# Designing a minibinder against a DUF4468 protein

The target is a DUF4468 domain-containing protein from Flavobacterium.

Target sequence: MQKVFSLLCFFIIFTGHAQAPVLELTPKGFDAVEGTIPTTANEKLIELSKMWAAETNLRIKGYDASNVTSNSMVISAFKKNAFFLRNKGETFNYNIAYSMKLSFHGNYYSLHFVVNDIYTANDVIVKYKLPDYFDNDGDLKDGYDTLKPSLERSVNEIVRSYHNFLVNYR

Starting minibinder sequence: NSEEFSEEEEEEEEEQQQQRQQIQQMIQIVKMMLEMLEEMFEQAQENGNEEAEDMIMKMMMMLEAMLLRLQRQLAQ

Computed backbone of the complex, before any changes:
């Protein structure tokens, strides 16, 4: 009995490896998350993060790597079709400008995903911000039901791609 | 008949030019309306008028959709 439980826990621990963190949208945006990675020097993590940003944005001109320190950096980029809304049966896609604020700790990183600007499908900036889609109770206002699941999908795809790049690079 | 072709091509170009100018004028009007709604949106937020905020935001989204359609027409 006890040996069976120990083997089961060992298999769970041994098969449990670094999974990408999952981000959830709140009225104030996304909270910072941590991703567990194989122990890697911070200088190497900065290099890998720049490589990922460059490879990820080959087809979309423009990313920026800024505020680089010995253990932190910011990647700013653009995501087409980041979320959609429906109005009277018609789908309207939106693009975002975002930043990934990263800090590195050897065996994990902290990531704060920030949506800086929202654009229409034809890249016209909109004046309303993410909090404006939510009411005072923190619920999505009427007509915006697709915002949270679609934006979360896009953001988690980006973060998963980043995480997997750090974990699988060799 | 080269003279006949030349006149037909000139008429088509002139009509397309007028249509593009009309679309561009409509785009400018929609942009002006959006600017006005954006100011009203900010005022509604400052006043805590949630009902006005929601109505104005929906109106801005309608105009943004119209702007998208007009810009696609101009690109054709």
């Amino acid at each position: 009995m006890q040996k069976v439980f120990s083997l089961l826990c060992f298999f769970i621990i041994f098969t449990g490896h670094a999974q990408a963190p999952v981000l959830e949208l709140t009225p104030k945006g996304f909270d910072a998350v941590e991703g567990t990675i194989p122990t890697t020097a911070n200088e190497k993590l900065i290099e890998l993060s720049k490589m990922w940003a460059a490879e990820t944005n080959l087809r979309i001109k423009g990313y920026d790597a800024s505020n680089v320190t010995s253990n932190s950096m910011v990647i700013s980029a653009f995501k087409k079709n980041a979320f959609f809304l429906r109005n009277k049966g018609e789908t309207f896609n939106y693009n975002i400008a975002y930043s990934m604020k990263l800090s590195f700790h050897g065996n994990y990183y902290s990531l704060h995903f920030v949506v800086n600007d929202i654009y229409t499908a034809n890249d016209v900036i909109v004046k309303y911000k993410l909090p404006d889609y939510f009411d005072n109770d923190g619920d999505l206002k009427d007509g915006y039901d697709t915002l949270k699941p679609s934006l979360e999908r896009s953001v988690n795809e980006i973060v998963r791609s980043y995480h997997n790049f750090l974990v699988n690079y060799r | 008949n080269s003279e006949e072709f030349s006149e037909e091509e000139e008429e088509e170009e002139e009509e397309q030019q007028q249509q593009r100018q009309q679309i561009q004028q409509m785009i400018q009007i929609v942009k002006m309306m959006l600017e006005m709604l954006e100011e009203m949106f900010e005022q509604a937020q400052e006043n805590g008028n949630e009902e006005a905020e929601d109505m104005i935001m929906k109106m801005m989204m309608m105009l943004e959709a119209m702007l998208l359609r007009l810009q696609r027409q101009l690109a054709q």

All structures and binding outcomes here are computational predictions, and none has been measured.

## Along the target's T120 to Y128 segment

Design 1 makes the mutations E64H/L68V in helix 2 of the starting binder, our initial reference. E64 lies against target T120, V126 and Y128, hydrogen bonding to the tyrosine, while L68 touches target A121 and N122.

The design is predicted to bind better and becomes the reference. H64 keeps the contacts with target T120 and V126 but leaves Y128, and V68 meets target N122, adding a backbone hydrogen bond. Binder M61 also shifts from target Y128 to N87. A largely neutral ring may suit a threonine and valine surface better than a carboxylate does, but either mutation could account for the gain.

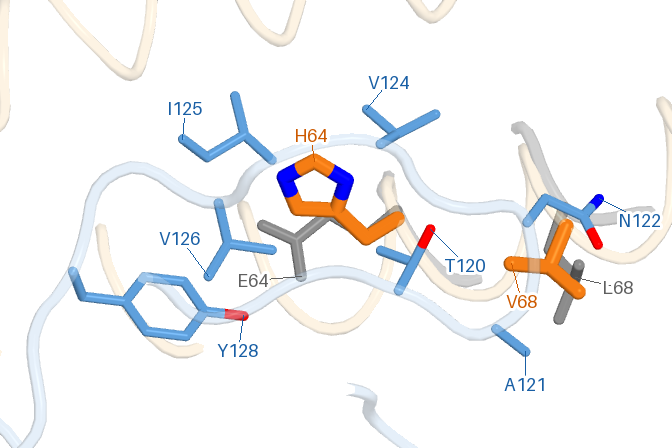
E64H/L68V near target T120, N122, V126 and Y128, with old side chains in gray, new ones in orange and target residues in blue. Throughout, dashed lines are the polar contacts of just the one model drawn; the text goes by what most predictions agree on, which may be fewer bonds.

Design 2 tries E38D/E42Q in helix 1. Both glutamates touch target K127, and E42 forms a salt bridge with it. Predicted binding is about the same, so the reference stays. D38 still reaches the lysine, whereas Q42 makes no lasting target contact. The salt bridge seems to be worth little, as is common for charge pairs exposed to water.

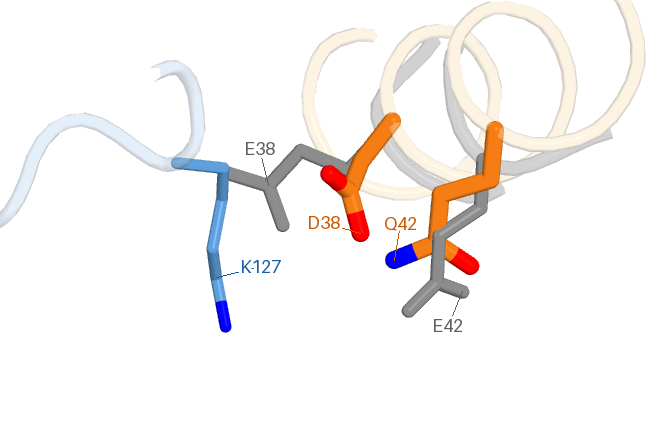
E38D/E42Q beside target K127.

Design 3 introduces L67F/R69I in helix 2, where L67 rests on target V124 and R69 pairs with target E90. Predicted binding hardly changes, and neither mutation is kept. F67 remains on target V124, I69 meets target F92, and binder R72 takes over the salt bridge to E90. That substitute partner may cushion the loss of R69.

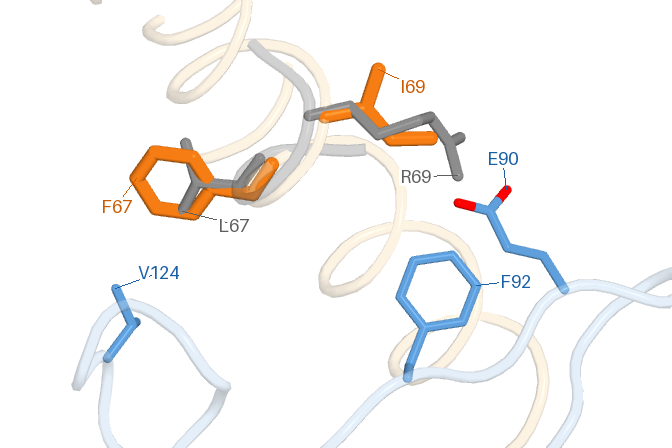
L67F/R69I with target E90, F92 and V124.

Design 4 combines E42Q/E50Y/H64R. In the reference, E42 pairs with target K127, E50 in helix 2 hydrogen bonds to target N136, and H64 sits on target T120 and V126.

This combination is predicted to bind far worse and is dropped. It has no reliable modelled complex, so contacts cannot explain the loss. Since E42Q is tolerated in design 2, suspicion falls on E50Y, H64R or both.

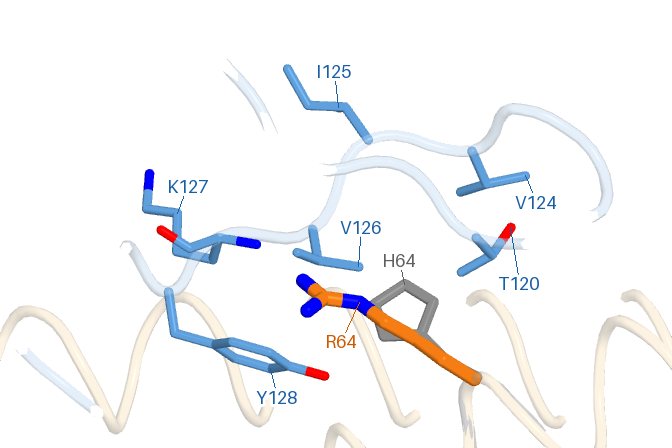
H64R laid onto the reference pose, near target T120, V126, K127 and Y128.

## Target F92 and the loop around D142

Design 5 makes K58R/A65Q in helix 2. K58 hydrogen bonds to the backbone of target D142, and A65 touches F92 on a target strand.

Predicted binding is stronger, and this design becomes the reference. R58 preserves the backbone bond, while Q65 stays on target F92 and adds a hydrogen bond to N87. Binder R72 also pairs with target E90, although binder V68 loses its backbone bond. Glutamine plausibly helps by reaching a polar partner that alanine cannot, but its effect is not separated from that of K58R.

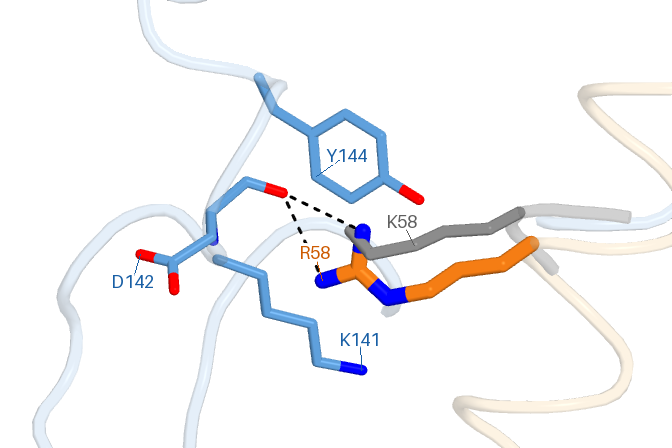
K58R beside target K141, D142 and Y144.

Design 6 tests Q18D/R69M. Q18, in helix 1, has no persistent target contact, and R69 forms a salt bridge with target E90. The design is predicted to bind about as well as the reference and is not adopted. D18 stays off the interface, and M69 leans on target F92. As in design 3, nonpolar contact may offset the lost charge pair.

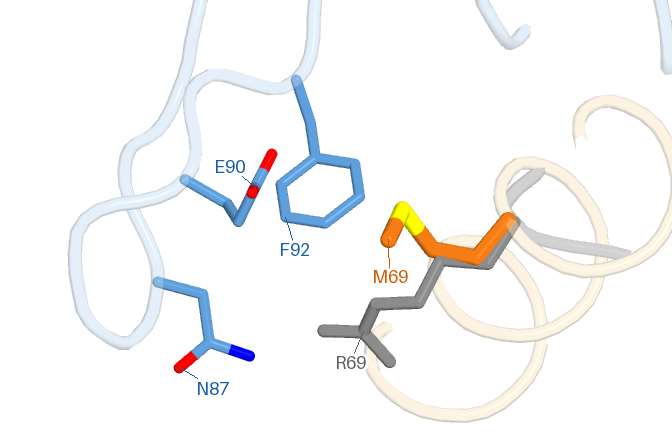
R69M with target N87, E90 and F92.

## The target's tyrosines Y128, Y133 and Y144

Design 7 introduces F41L/M57F/M61V. F41, in helix 1, touches target Y128. In helix 2, M57 lies among target Y128, D132, Y133 and Y144, and M61 touches target Y144.

Together the mutations are predicted to boost binding, and all three enter the reference. F57 keeps the methionine's partners and adds target K141, V61 contacts target Y128 and Y144, and L41 only grazes the target. Binder Q65 gains a hydrogen bond to target Y94, while binder E42, Q45 and E50 lose their polar links. A rigid phenyl ring probably fits among the tyrosines better than a flexible methionine, though this design does not isolate that change.

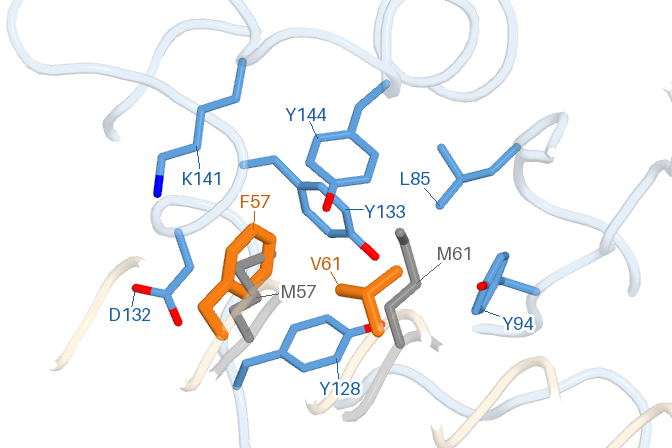
M57F/M61V among target Y128, D132, Y133, K141 and Y144.

Design 8 tries E38G/F57I/Q65W. E38 touches target K127, F57 occupies the tyrosine cluster, and Q65 hydrogen bonds to target N87 and Y94 while resting on F92.

Predicted binding is weaker, so the reference stands. G38 scarcely reaches the lysine, and I57 retains only target Y128 and D132. W65 lies against target L85, N87 and F92, keeping the hydrogen bond to Y94 but not the one to N87. Poorer filling of the cluster is a likely cause, though the other mutations may contribute.

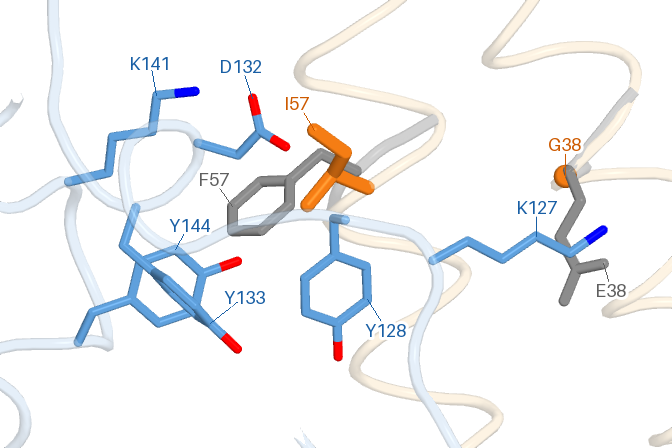
F57I/E38G with target K127, Y128, D132, Y133 and Y144.

## Binder helix 1 and the edges of the interface

Design 9 makes E15G/Q22N/V30I, at helix 1 positions with no stable target contact. Predicted binding is essentially unchanged, and the mutations are left behind. The new residues do not engage the target either, which probably explains the result.

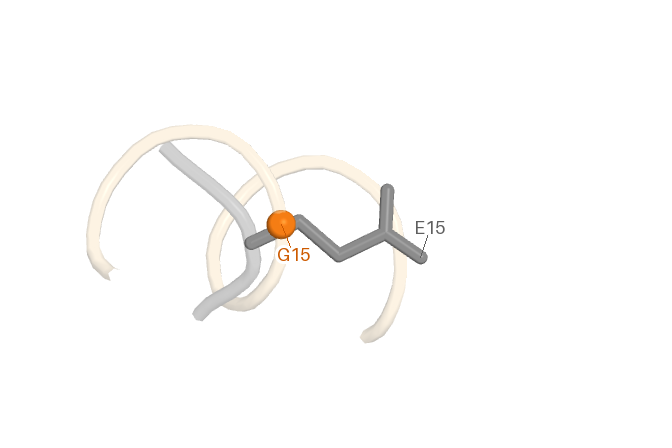
E15G in the binder, with no target residue near enough to draw.

Design 10 combines Q21E/Q45K/R69M. Neither helix 1 glutamine holds a target contact in the reference, while R69 touches target F92 and pairs with E90.

The design is predicted to bind much like the reference, which is retained. E21 stays clear of the target, K45 forms a salt bridge with target D132, and M69 touches target E90 and F92 without a charge pair. The gained and lost bridges may cancel, or both may matter little.

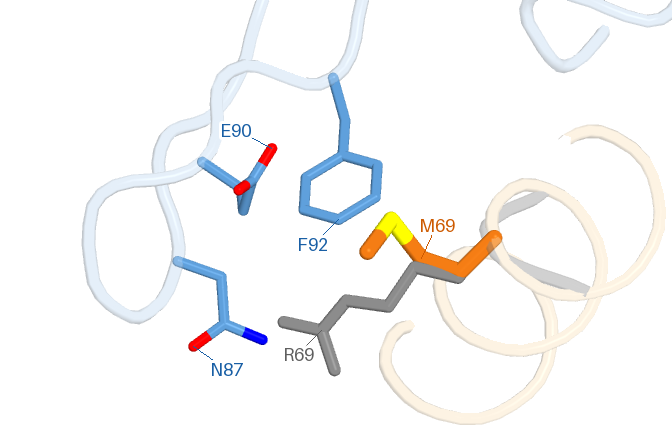
R69M next to target N87, E90 and F92.

Design 11 tests E38F/Q65R/L67F. E38 rests on target K127, Q65 bonds to target N87 and Y94, and L67 just brushes target V124.

Predicted binding is far weaker, and the design is discarded. Its placement on the target is too uncertain to reveal new contacts. L67F is tolerated in design 3, on an earlier reference, so the other mutations are likelier causes. Arginine is longer than glutamine and its side chain cannot accept hydrogen bonds, so it may fit poorly at position 65.

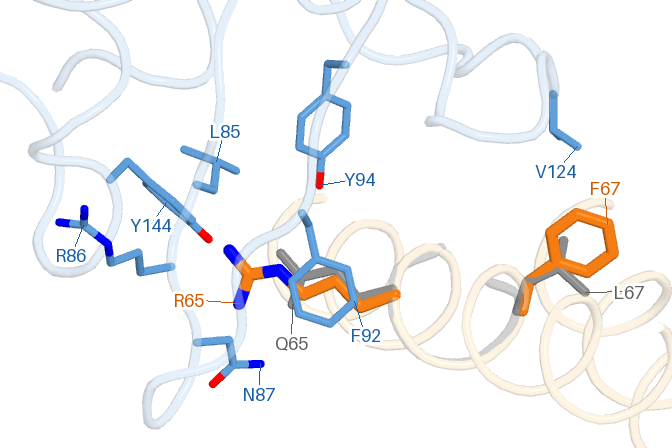
Q65R/L67F overlaid on the reference pose, with target N87, F92, Y94 and V124.

## The middle of helix 2 and the neighbouring helix

Design 12 makes L41V/F57A. L41 lightly touches target K127 and Y128, whereas F57 contacts target Y128, D132, Y133, K141 and Y144.

The pair is predicted to diminish binding greatly and is not kept. V41 has no lasting hold on the target, and A57 touches only target D132. A methyl group cannot span the tyrosines, so losing the ring is the likely main cause, consistent with design 8.

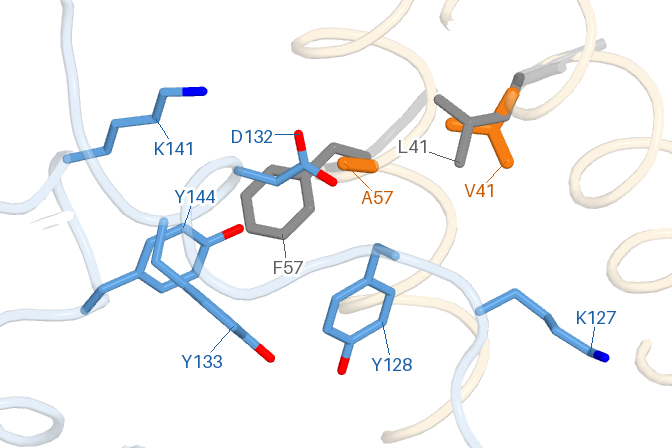
F57A/L41V with target K127, Y128, D132, Y133 and Y144.

Design 13 introduces F57Y/V68I/R69K. F57 sits in the tyrosine cluster, V68 now rests on target F92 and T120, and R69 contacts target E90 and F92.

This design is predicted to bind far worse, leaving the reference in place. No trustworthy arrangement of the complex emerges. The added hydroxyl at position 57 might crowd the cluster or be buried without a partner, but the extra bulk at position 68 could also matter.

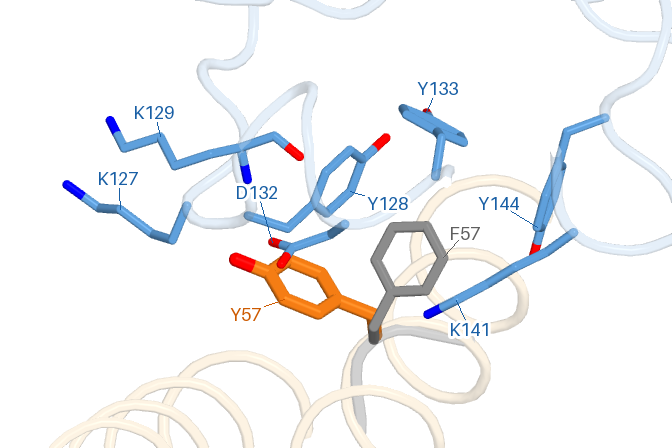
F57Y placed on the reference pose, among target Y128, D132, Y133 and Y144.

Design 14 tries E7A/V30I in helix 1, where neither residue makes a sustained target contact. Predicted binding stays level, and the reference is unchanged. A7 and I30 also lie off the interface, so they presumably have little influence on it.

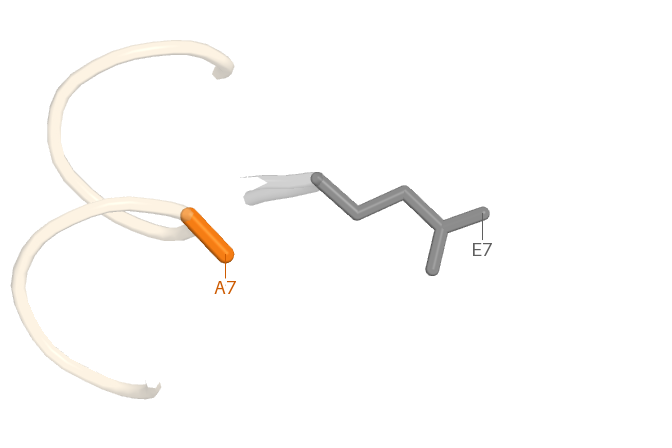
E7A in the binder, with no target residue close enough to show.

Design 15 makes M60W/H64V in helix 2. M60 lies against target K127 and Y128, and H64 against target T120 and V126.

Predicted binding is much weaker, and both mutations are dropped. W60 keeps the methionine's partners, but V64 only skims the target. Binder Q65 loses its bond to target Y94, and binder Q71 no longer nestles against target N122. Valine may be too short for its site, or the bulky tryptophan may displace the helix.

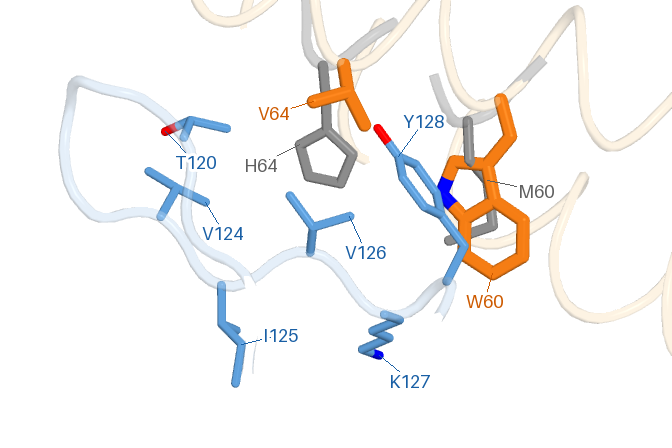
H64V/M60W along target T120, V126, K127 and Y128.

Design 16 combines L41V/M60Q/Q65R. M60 rests on target K127 and Y128, which L41 merely grazes, and Q65 engages target N87, F92 and Y94.

The mutations are predicted to diminish binding sharply and are set aside. There is no dependable model of the new contacts. Q65R is shared with design 11, which raises suspicion without isolating it, and a polar glutamine at position 60 may also sit poorly on target Y128.

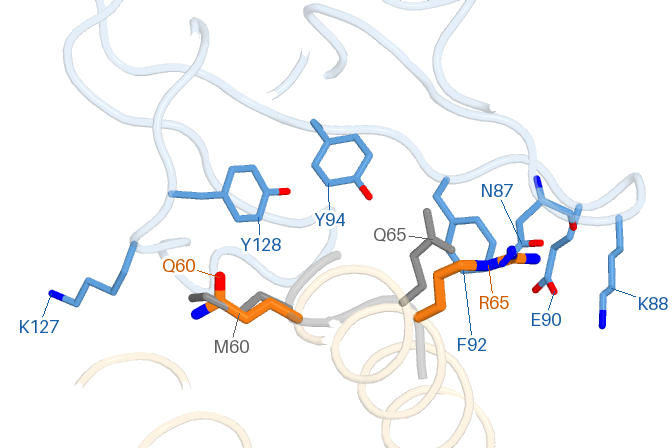
Q65R/M60Q laid onto the reference pose, with target N87, F92, Y94, K127 and Y128.

Design 17 tests F57Y/R58M. F57 fills the tyrosine cluster, and R58 now lies against target K141. The design is predicted to bind far worse and is not adopted. Its bound position is uncertain, so contacts offer no explanation. Both designs containing F57Y fare badly, suggesting that the hydroxyl is unwelcome, although removing a positive charge near target D142 could also cost something.

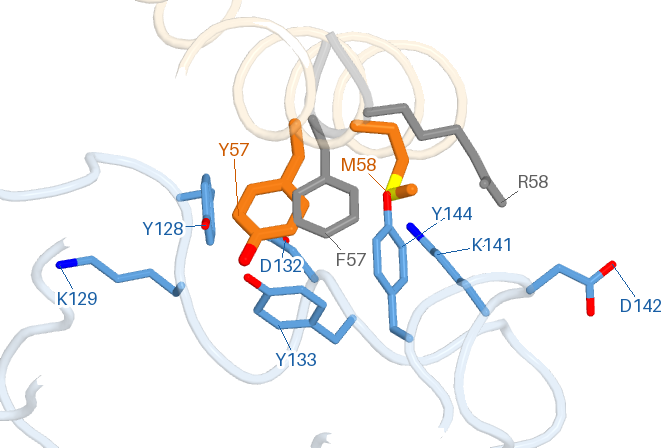
F57Y/R58M overlaid on the reference pose, near target Y128, Y133, K141, D142 and Y144.

Design 18 makes V61I/Q65N/Q71R along helix 2. V61 touches target Y128 and Y144, Q65 bonds to target N87 and Y94, and Q71 bonds to target N122.

Predicted binding is weaker, so the reference remains. I61 keeps both tyrosine contacts. N65 still touches target F92 and R71 touches target N122, but neither retains its predecessor's hydrogen bonding. Binder F57 and R58 also lose target K141. The missing bonds are a plausible cause, with asparagine perhaps too short to reach.

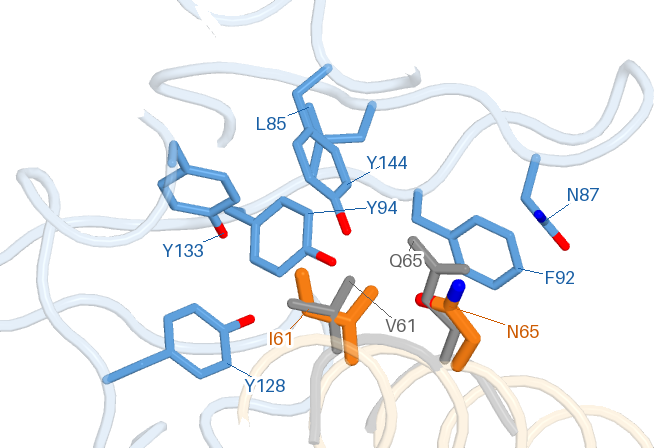
V61I/Q65N with target N87, F92, Y94, Y128 and Y144.

## The whole interface

The best design overall is design 7, carrying F41L/M57F/K58R/M61V/E64H/A65Q/L68V. It is predicted to bind far better than the starting binder, and its interface is modelled with confidence.

Final sequence: NSEEFSEEEEEEEEEQQQQRQQIQQMIQIVKMMLEMLEEMLEQAQENGNEEAEDMIFRMMVMLHQMLVRLQRQLAQ

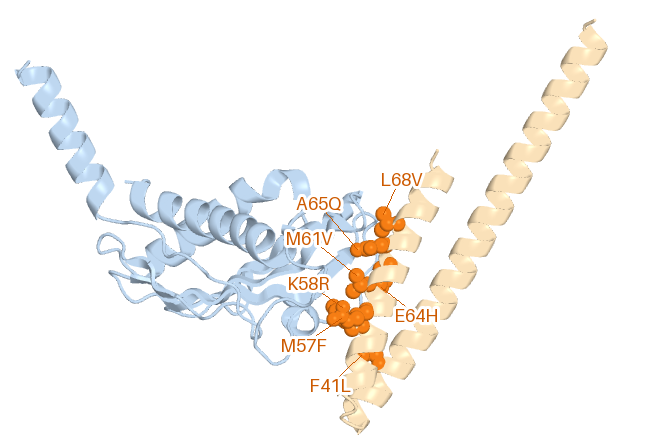
The final complex, with the target in pale blue, the binder in pale orange and side chains that differ from the start as orange spheres.

The predictions favor an interface carried by binder helix 2. They place phenylalanine at position 57 among target Y128, Y133 and Y144, supported by nonpolar methionine at 60 and valine at 61. Further along, they favor histidine at 64 against target T120 and V126, glutamine at 65 bonding to target N87 and Y94, and a compact valine at 68. Binder D54 and R58 meet target K141, and binder Q71 bonds to target N122. Because mutations are tested in groups, these individual preferences remain inferences.

The predictions tolerate the changes tried at binder positions 7 to 30, and the loss of a salt bridge from binder position 42 or 69. They disfavor designs that shrink binder F57 or add a hydroxyl to it, replace binder M60 or H64, or exchange binder Q65 for a shorter, bulkier or charged side chain.